Target, a UspA domain-containing protein from Lacticaseibacillus: MAKVASFPGTSIQPVRHIMVGVEPTDTTQLGLQLAVARALTEHATLTLAMVMEPYDVSVYVRMNTQLLDRARTGMRHRLHTYARLARKAGVTTVTTFFAEGMPGDVLVNEAIPQVKPDLLIVGAETKVGAHRHFGSQVAYVVRYAPCTVTVAR

Starting design, a 71-residue minibinder: MKVTTDDDGDVYVEIDLKALGEPRERYLTFIAPKDFRLDRVAIIGEGDDRRLLVRFRSPSGEVKDYEINLR

Predicted starting complex, target first:
Amino acid sequence: MAKVASFPGTSIQPVRHIMVGVEPTDTTQLGLQLAVARALTEHATLTLAMVMEPYDVSVYVRMNTQLLDRARTGMRHRLHTYARLARKAGVTTVTTFFAEGMPGDVLVNEAIPQVKPDLLIVGAETKVGAHRHFGSQVAYVVRYAPCTVTVAR
Amino acid sequence: MKVTTDDDGDVYVEIDLKALGEPRERYLTFIAPKDFRLDRVAIIGEGDDRRLLVRFRSPSGEVKDYEINLR
Repeated sequence: MAKVASFPGTSIQPVRHIMVGVEPTDTTQLGLQLAVARALTEHATLTLAMVMEPYDVSVYVRMNTQLLDRARTGMRHRLHTYARLARKAGVTTVTTFFAEGMPGDVLVNEAIPQVKPDLLIVGAETKVGAHRHFGSQVAYVVRYAPCTVTVAR
Repeated sequence: MKVTTDDDGDVYVEIDLKALGEPRERYLTFIAPKDFRLDRVAIIGEGDDRRLLVRFRSPSGEVKDYEINLR
């Protein structure tokens, strides 16, 4: 039986584990939608990573332990909502990762080493009307991540 | 460790790594495969090889493991 010819000079490994950086905005964010679609197509594990920045909450909240704890809990609840929706869309294996810090630094230096995804998906844009960190954070991720990165735009 | 079940019957196991003795606060959530139950949560290995093991088991005895590096 003759073998089917493969693409010369390469051996492409399947994507088995996708991580997506998500923002606490809503489910329409392109990175999340792309990650769910890719996970379904690849039959991959999907990890949703959310990083709470120090400046995502007011100085007033940051100085009050109880208010800060409520903000943390609210963000984790939002993350679990995204995970539930990914499960409902048909992604078989879903996990989440939540941490505090600067998103690019946390993803590159903490989340990826711990989770070991084959592919990281991040959105190019955070949100309209807020101070944007996506330019420097996304650039940092693209420059330093030790795995393949897809920037959803 | 917090174990919850959503409206669709999916079991969520949320783990605060700091509560397990890790130096940094990280929250990891593992969603059990359909009909699986939480079987084991443990820190395994030593030193830089330490990992969090989360094991789910089906009624038929099938196992699904998740491992996360802790370094």

The site is an exposed strand of the target, V94 to E100, and the helices beside it. Binder strand 3 pairs with it, the backbones of Y27 and T29 hydrogen bonding to target F98 and T96. On one side, acidic binder residues meet target R76, R87 and K88. On the other, binder R24 and R26 reach target E110, and binder strand 6 lies against target Q114 and V115.

All structures and binding outcomes here are computational predictions, not experimental measurements. Each step mutates the parent, meaning the best design so far.

## Step 1: Three polar residues

R26Y + T29I + N69T ranks far worse than the starting design. In the parent, loop residue R26 forms a salt bridge with target E110, T29 hydrogen bonds to target H80 and T96, and N69 bonds to target P113 and Q114. Isoleucine lacks threonine's hydroxyl and tyrosine lacks arginine's charge. Either loss could matter, but the model cannot place the variant reliably.

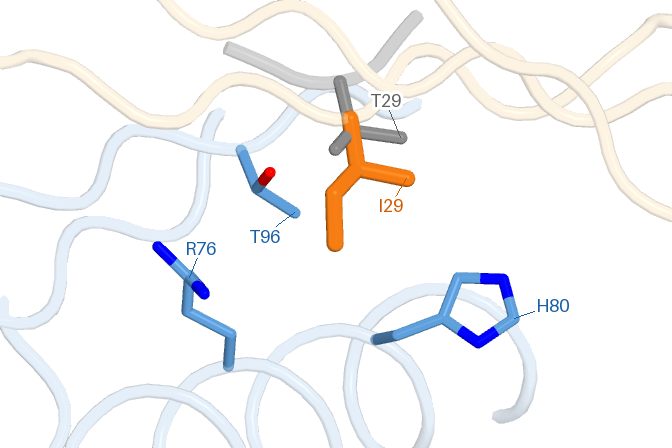
T29I beside target R76, H80 and T96, with the old side chain in gray, the new one in orange and target residues in blue. In every panel, a dashed line is a polar contact in that particular model; only those that persist from model to model count as bonds in the text.

## Step 2: Strands 2 and 3

D10A + E14K + F30Y + I31L is predicted to diminish binding greatly. No dependable complex emerges. The parent's D10 and E14 pair with target R87 and R76, so removing one acid and reversing the other plausibly spoils the charge match. The strand 3 mutations, facing target T95 and V94, may contribute too.

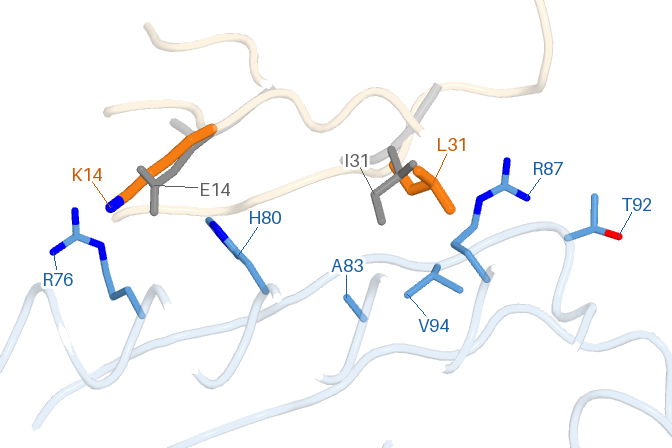
I31L and E14K, overlaid on the parent's pose, near target R76, H80, R87 and V94.

## Step 3: Loop charges and a tyrosine

With D8F + R24S + R26L + Y27H, the design is much less likely to bind, by the model. The mutations remove the charges that pair binder D8 with target K88, and binder R24 and R26 with target E110. They also shrink the ring lying against target R76 and F98. With the new pose uncertain, these losses are only candidate causes.

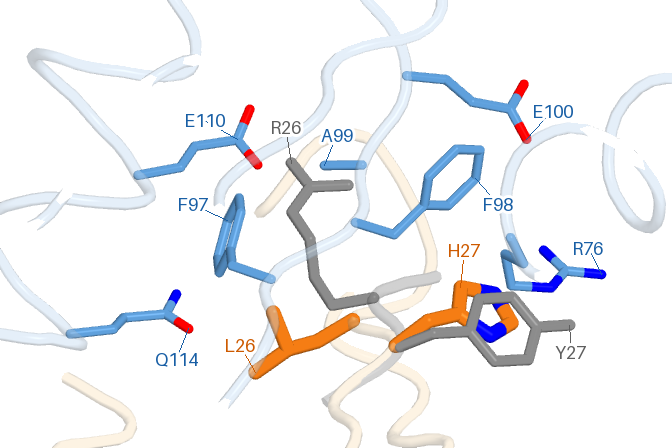
Y27H and R26L among target R76, F97, F98 and E110.

## Step 4: Strands 3 and 6

For Y27I + F30Y + I31A + N69T, predicted affinity is far lower. The model settles on no clear arrangement. Alanine probably cannot fill the space I31 occupies against target R87 and V94, and isoleucine lacks the flat face that Y27 offers target R76 and F98.

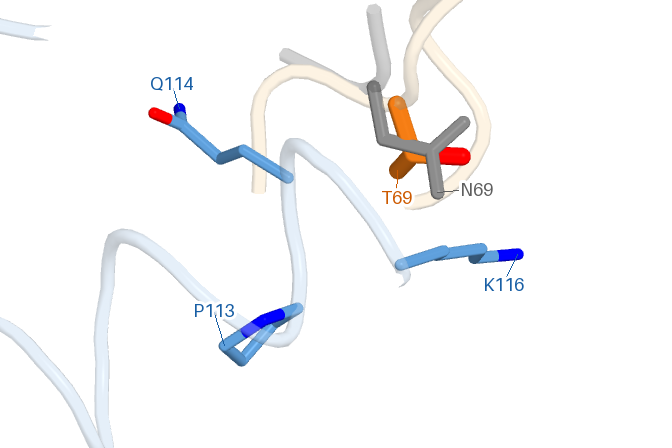
N69T, placed on the parent's pose, beside target P113, Q114 and K116.

## Step 5: One carbon less

I31V is predicted to be harmless, ranking about level with the parent, which is retained. Valine still rests on target R87 and V94 and adds a backbone hydrogen bond to V94. Elsewhere, binder Y12 gains contact with target R84 while binder I68 loses target V115. Valine and isoleucine are both beta-branched and well suited to strands, which may explain the tolerance.

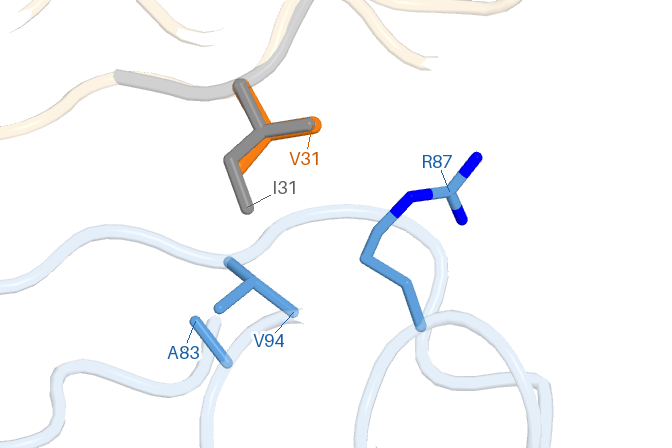
I31V with target A83, R87 and V94.

## Step 6: A ring at position 29

T29Y alone is predicted to be very harmful. Threonine sits midway along the paired strand, hydrogen bonding to target H80 and T96. Tyrosine also has a hydroxyl, but carries it much farther out on a bulky ring. The variant has no reliable pose, and a reasonable inference is that the ring does not fit where the strands meet.

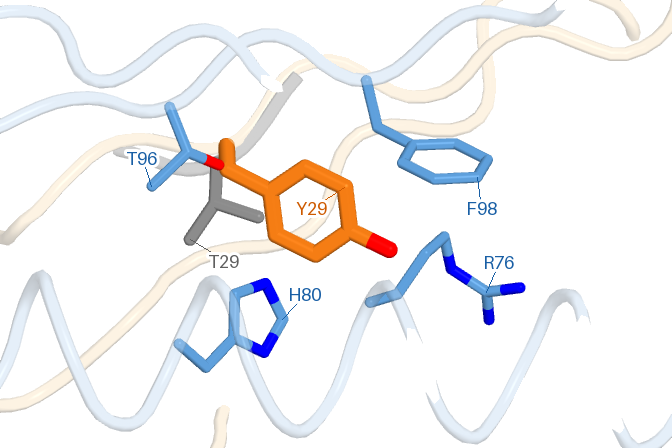
T29Y, superimposed on the parent's pose, with target R76, H80, T96 and F98.

## Step 7: Around target R76

E14Y + Y27L + I31V ranks far worse. The model cannot say where this variant sits. Since I31V alone is tolerated, suspicion falls on the other mutations, which both alter partners of target R76: E14 supplies an opposite charge and Y27 an aromatic surface.

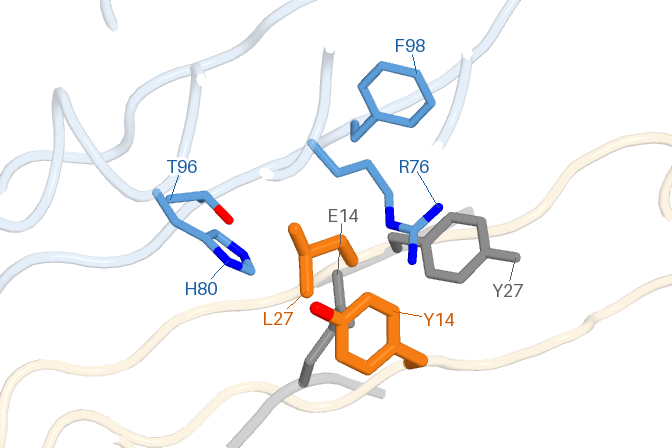
Y27L and E14Y, laid over the parent's pose, near target R76, H80 and F98.

## Step 8: The periphery

The model finds D6E + D8A + Y12F + L70E much less likely to bind. In the parent, D6 leans on target R84 and D8 pairs with target K88, while Y12 and L70 only graze the target. Losing the D8 charge may hurt, but there is no trustworthy new pose, and the old contacts do not clearly explain so large a drop.

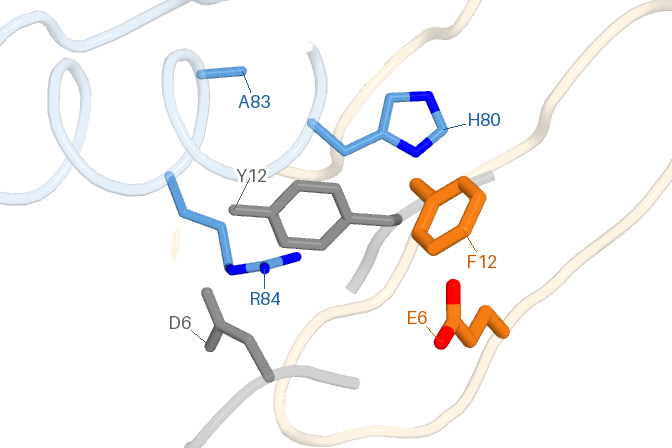
Y12F and D6E beside target H80, A83 and R84.

## Step 9: A longer acid

D10E is predicted to boost binding, and the variant becomes the parent. This strand 2 residue keeps its salt bridge to target R87 with a side chain one carbon longer. Binder R71 gains contact with target P113, while binder R26 leaves target F97 and binder N69 loses a hydrogen bond to target Q114. Extra reach may ease the pairing, though the contacts offer no clear reason for the gain.

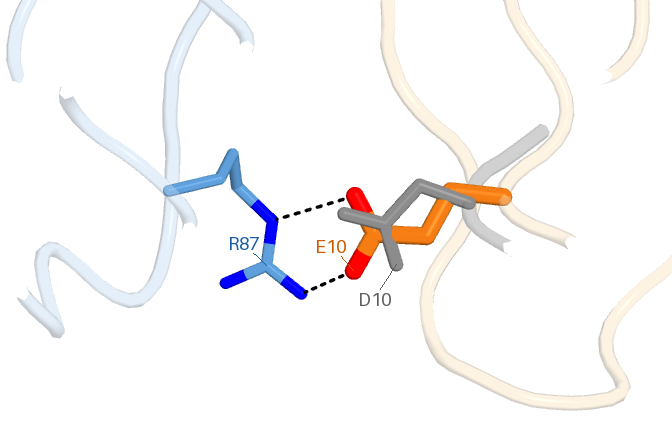
D10E facing target R87.

## Step 10: Charge reversals

E14R + R24E + L28E + Y66F has much lower predicted affinity. Its placement is unresolved, but in the parent's geometry the reversals would set arginine against target R76 and glutamate against target E110, turning attraction into repulsion. L28E would also put a charge on the hydrophobic ring of target F97.

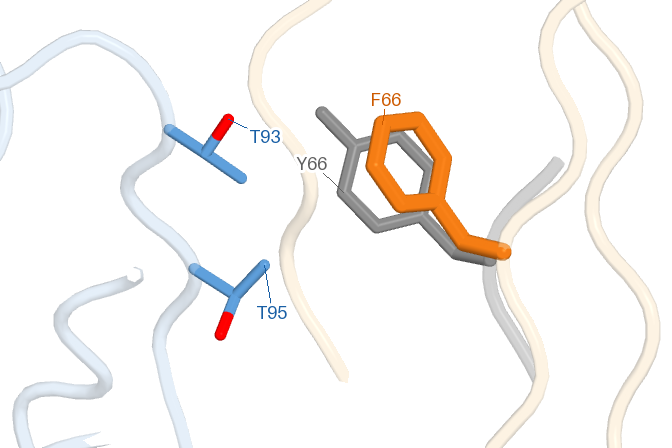
Y66F, overlaid on the parent's pose, with target T93 and T95.

## Step 11: Strands 1, 3 and 6

D6V + I31M + Y66E is predicted to diminish binding sharply. M31 spreads across target A83, R84, R87 and V94, but V6 loses target R84, and E66 only brushes target T93 where tyrosine covered T93 and T95. Binder N69 also loses hydrogen bonds to the backbone of target P113 and Q114. A loosened strand 6 may outweigh the extra packing at position 31.

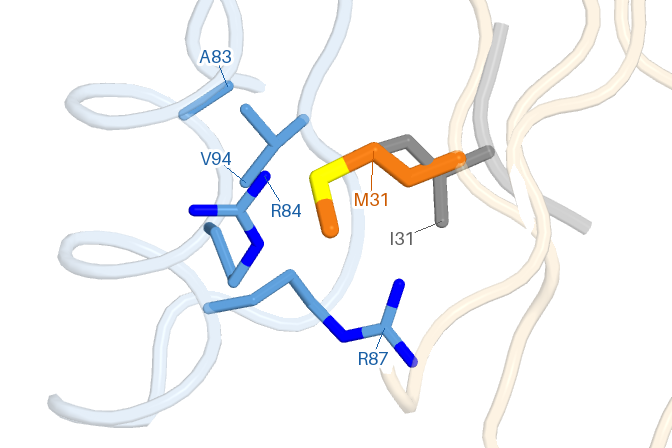
I31M against target A83, R84, R87 and V94.

## Step 12: Three conservative mutations

D7E + L28V + Y66F ranks better, and all three mutations are carried forward. Loop residue D7 had no lasting contact, whereas the longer E7 forms a salt bridge with target R84, as binder D8 now does too. V28 keeps the contact with target F97, and F66 covers target T93 and T95 without a hydroxyl. The new charge pairing is an appealing explanation, although no variant isolates it.

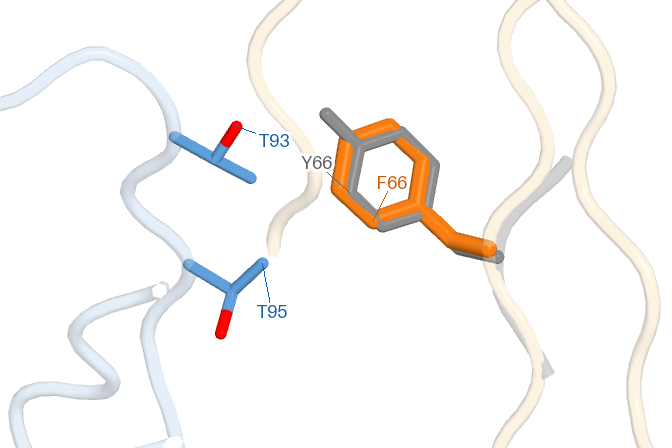
Y66F next to target T93 and T95.

## Step 13: An isomer in a loop

L17I leaves predicted affinity about unchanged, so the parent stays. Either side chain only skims target Q114, which probably makes its branching unimportant. Binder E22 loses a hydrogen bond to target Q114 and binder R71 a salt bridge to target E110, while binder R24 and E25 form new contacts with target E100, with no evident net effect.

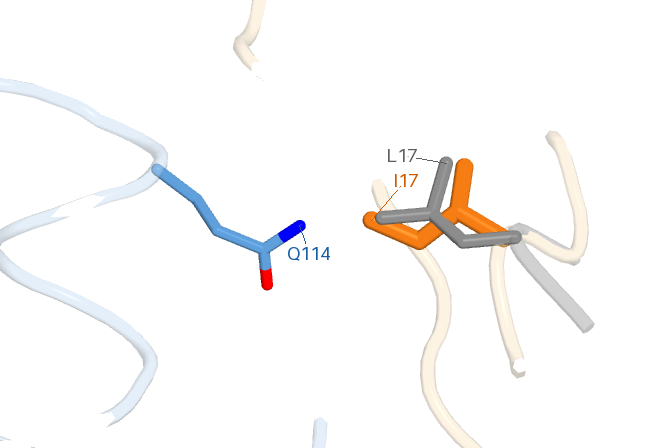
L17I near target Q114.

## Step 14: Aromatic to aliphatic

Y27A + F30L + F66M + L70M is predicted to be highly harmful. The binder gives up the ring against target R76 and F98, along with those over target T93 and T95, and no convincing complex remains. Broad aromatic faces may cover this exposed strand better than smaller or more flexible side chains.

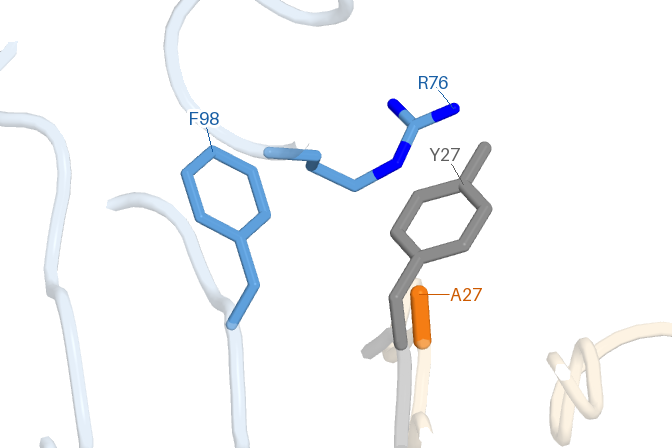
Y27A, set on the parent's pose, with target R76 and F98.

## Step 15: Both ends and strand 3

With D6S + F30Y + I31V + R71M, predicted affinity is lower. S6 no longer touches target R84, and binder E7 and D8 lose their salt bridges to it. M71 still lies against target E110 and Q114 but cannot pair with the acid. Y30 keeps the contact with target T95, and V31 touches target R87 in place of V94. The lost charge pairs seem the likeliest cause.

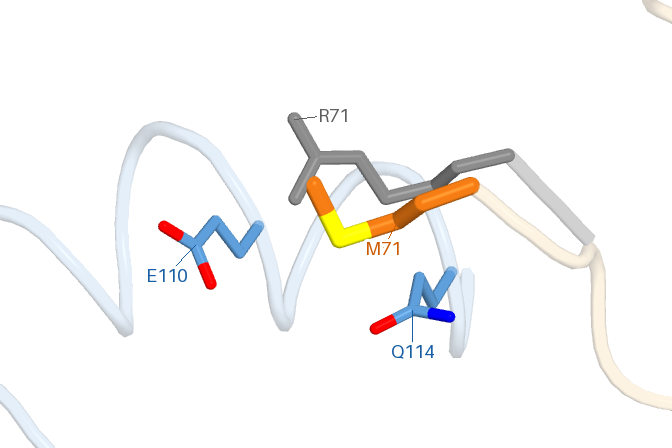
R71M beside target E110 and Q114.

## Step 16: Larger side chains

V28R + T29Y + I68F makes the design far less likely to bind, by the model. Its bound position is undetermined. T29Y could be enough, given step 6, so little can be concluded about arginine beside target F97 or phenylalanine near target Q114.

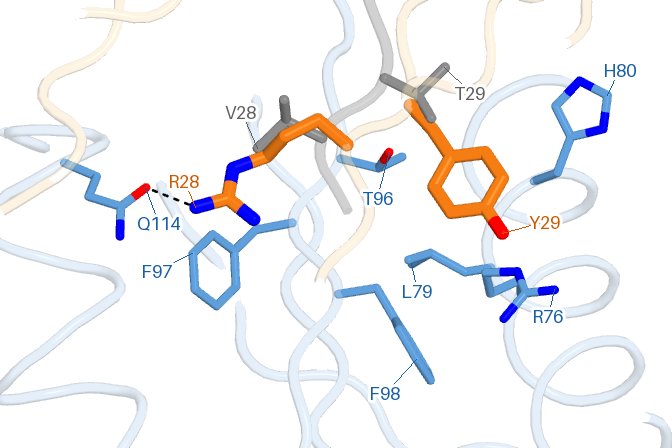
T29Y and V28R among target H80, T96, F97 and F98.

## Step 17: Smaller side chains

Y27I + F30V + I68S ranks much worse. I27 retains the backbone hydrogen bond to target F98 but no longer packs against that residue. V30 still meets target T95, and S68 gains hydrogen bonds to target Q114, while binder E7 and D8 lose some of their hold on target R84. New polar bonds apparently do not make up for the contacts lost.

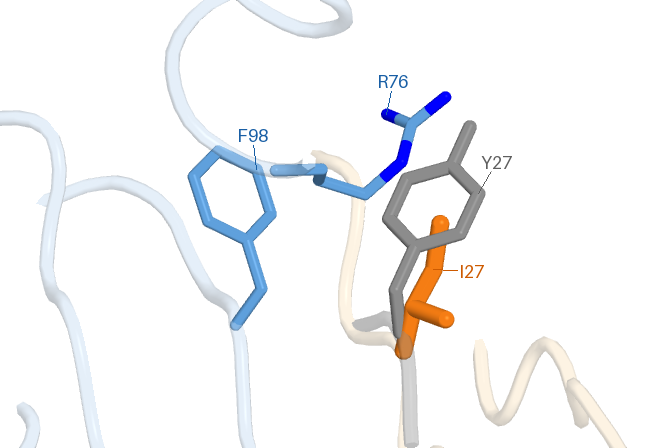
Y27I with target R76 and F98.

## Step 18: Acids and a leucine

E10D + A19D + D35S + I68L is predicted to be helpful, and the set is kept. Where I68 only grazed target Q114, L68 sits against both Q114 and V115, and neighboring binder N69 gains contact with target K116. D10 reverses step 9 yet still pairs with target R87, and binder loop positions 19 and 35 make no stable contact before or after. Closer packing by leucine is a plausible cause, but its share cannot be separated from the others.

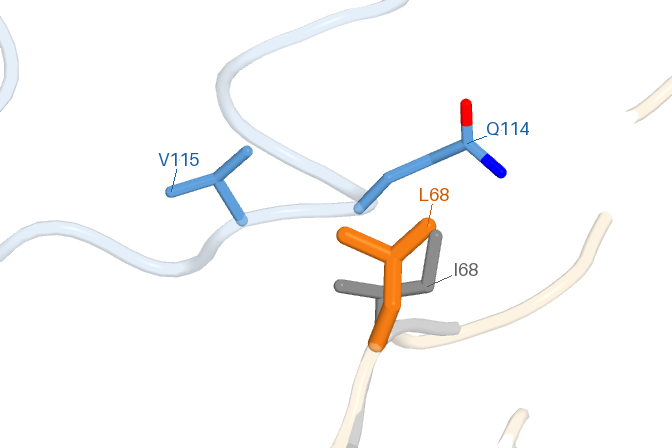
I68L against target Q114 and V115.

## The resulting design

The step 18 variant is the best overall: MKVTTDEDGDVYVEIDLKDLGEPRERYVTFIAPKSFRLDRVAIIGEGDDRRLLVRFRSPSGEVKDFELNLR

It carries D7E + A19D + L28V + D35S + Y66F + I68L relative to the start, ranks far better than that design, and has a confidently predicted interface.

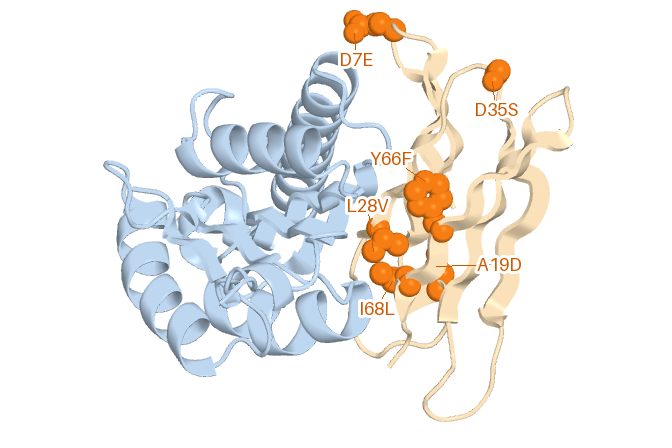
The final complex, with the target in pale blue, the binder in pale orange and side chains that differ from the start as orange spheres.

## What this target wants

The predictions favor a binder strand paired with target T96 and F98, carrying tyrosine at 27, a modest hydrophobic residue at 28, threonine at 29, and isoleucine or valine at 31. The warning against tyrosine at 29 rests on a single mutation. The case for Y27 and F30 is less direct, since their replacements all rank worse but always come with other mutations.

Beside the strand, the model favors complementary charge. Acids at binder positions 7, 8, 10 and 14 face target R84, K88, R87 and R76, and arginines at binder 24 and 26 face target E110. Either aspartate or glutamate can serve at 10. On binder strand 6, the favored design has an aromatic ring at 66 over target T93 and T95, leucine at 68 against target Q114 and V115, and N69 hydrogen bonded to target Q114.

The predictions argue against bulk at 29, stripping the interface of its aromatic rings, putting charges at 28 or 66, and neutralizing or reversing the paired charges, although most of these are seen only in combinations. They favor small changes of length or branching at the interface that preserve each contact's chemistry.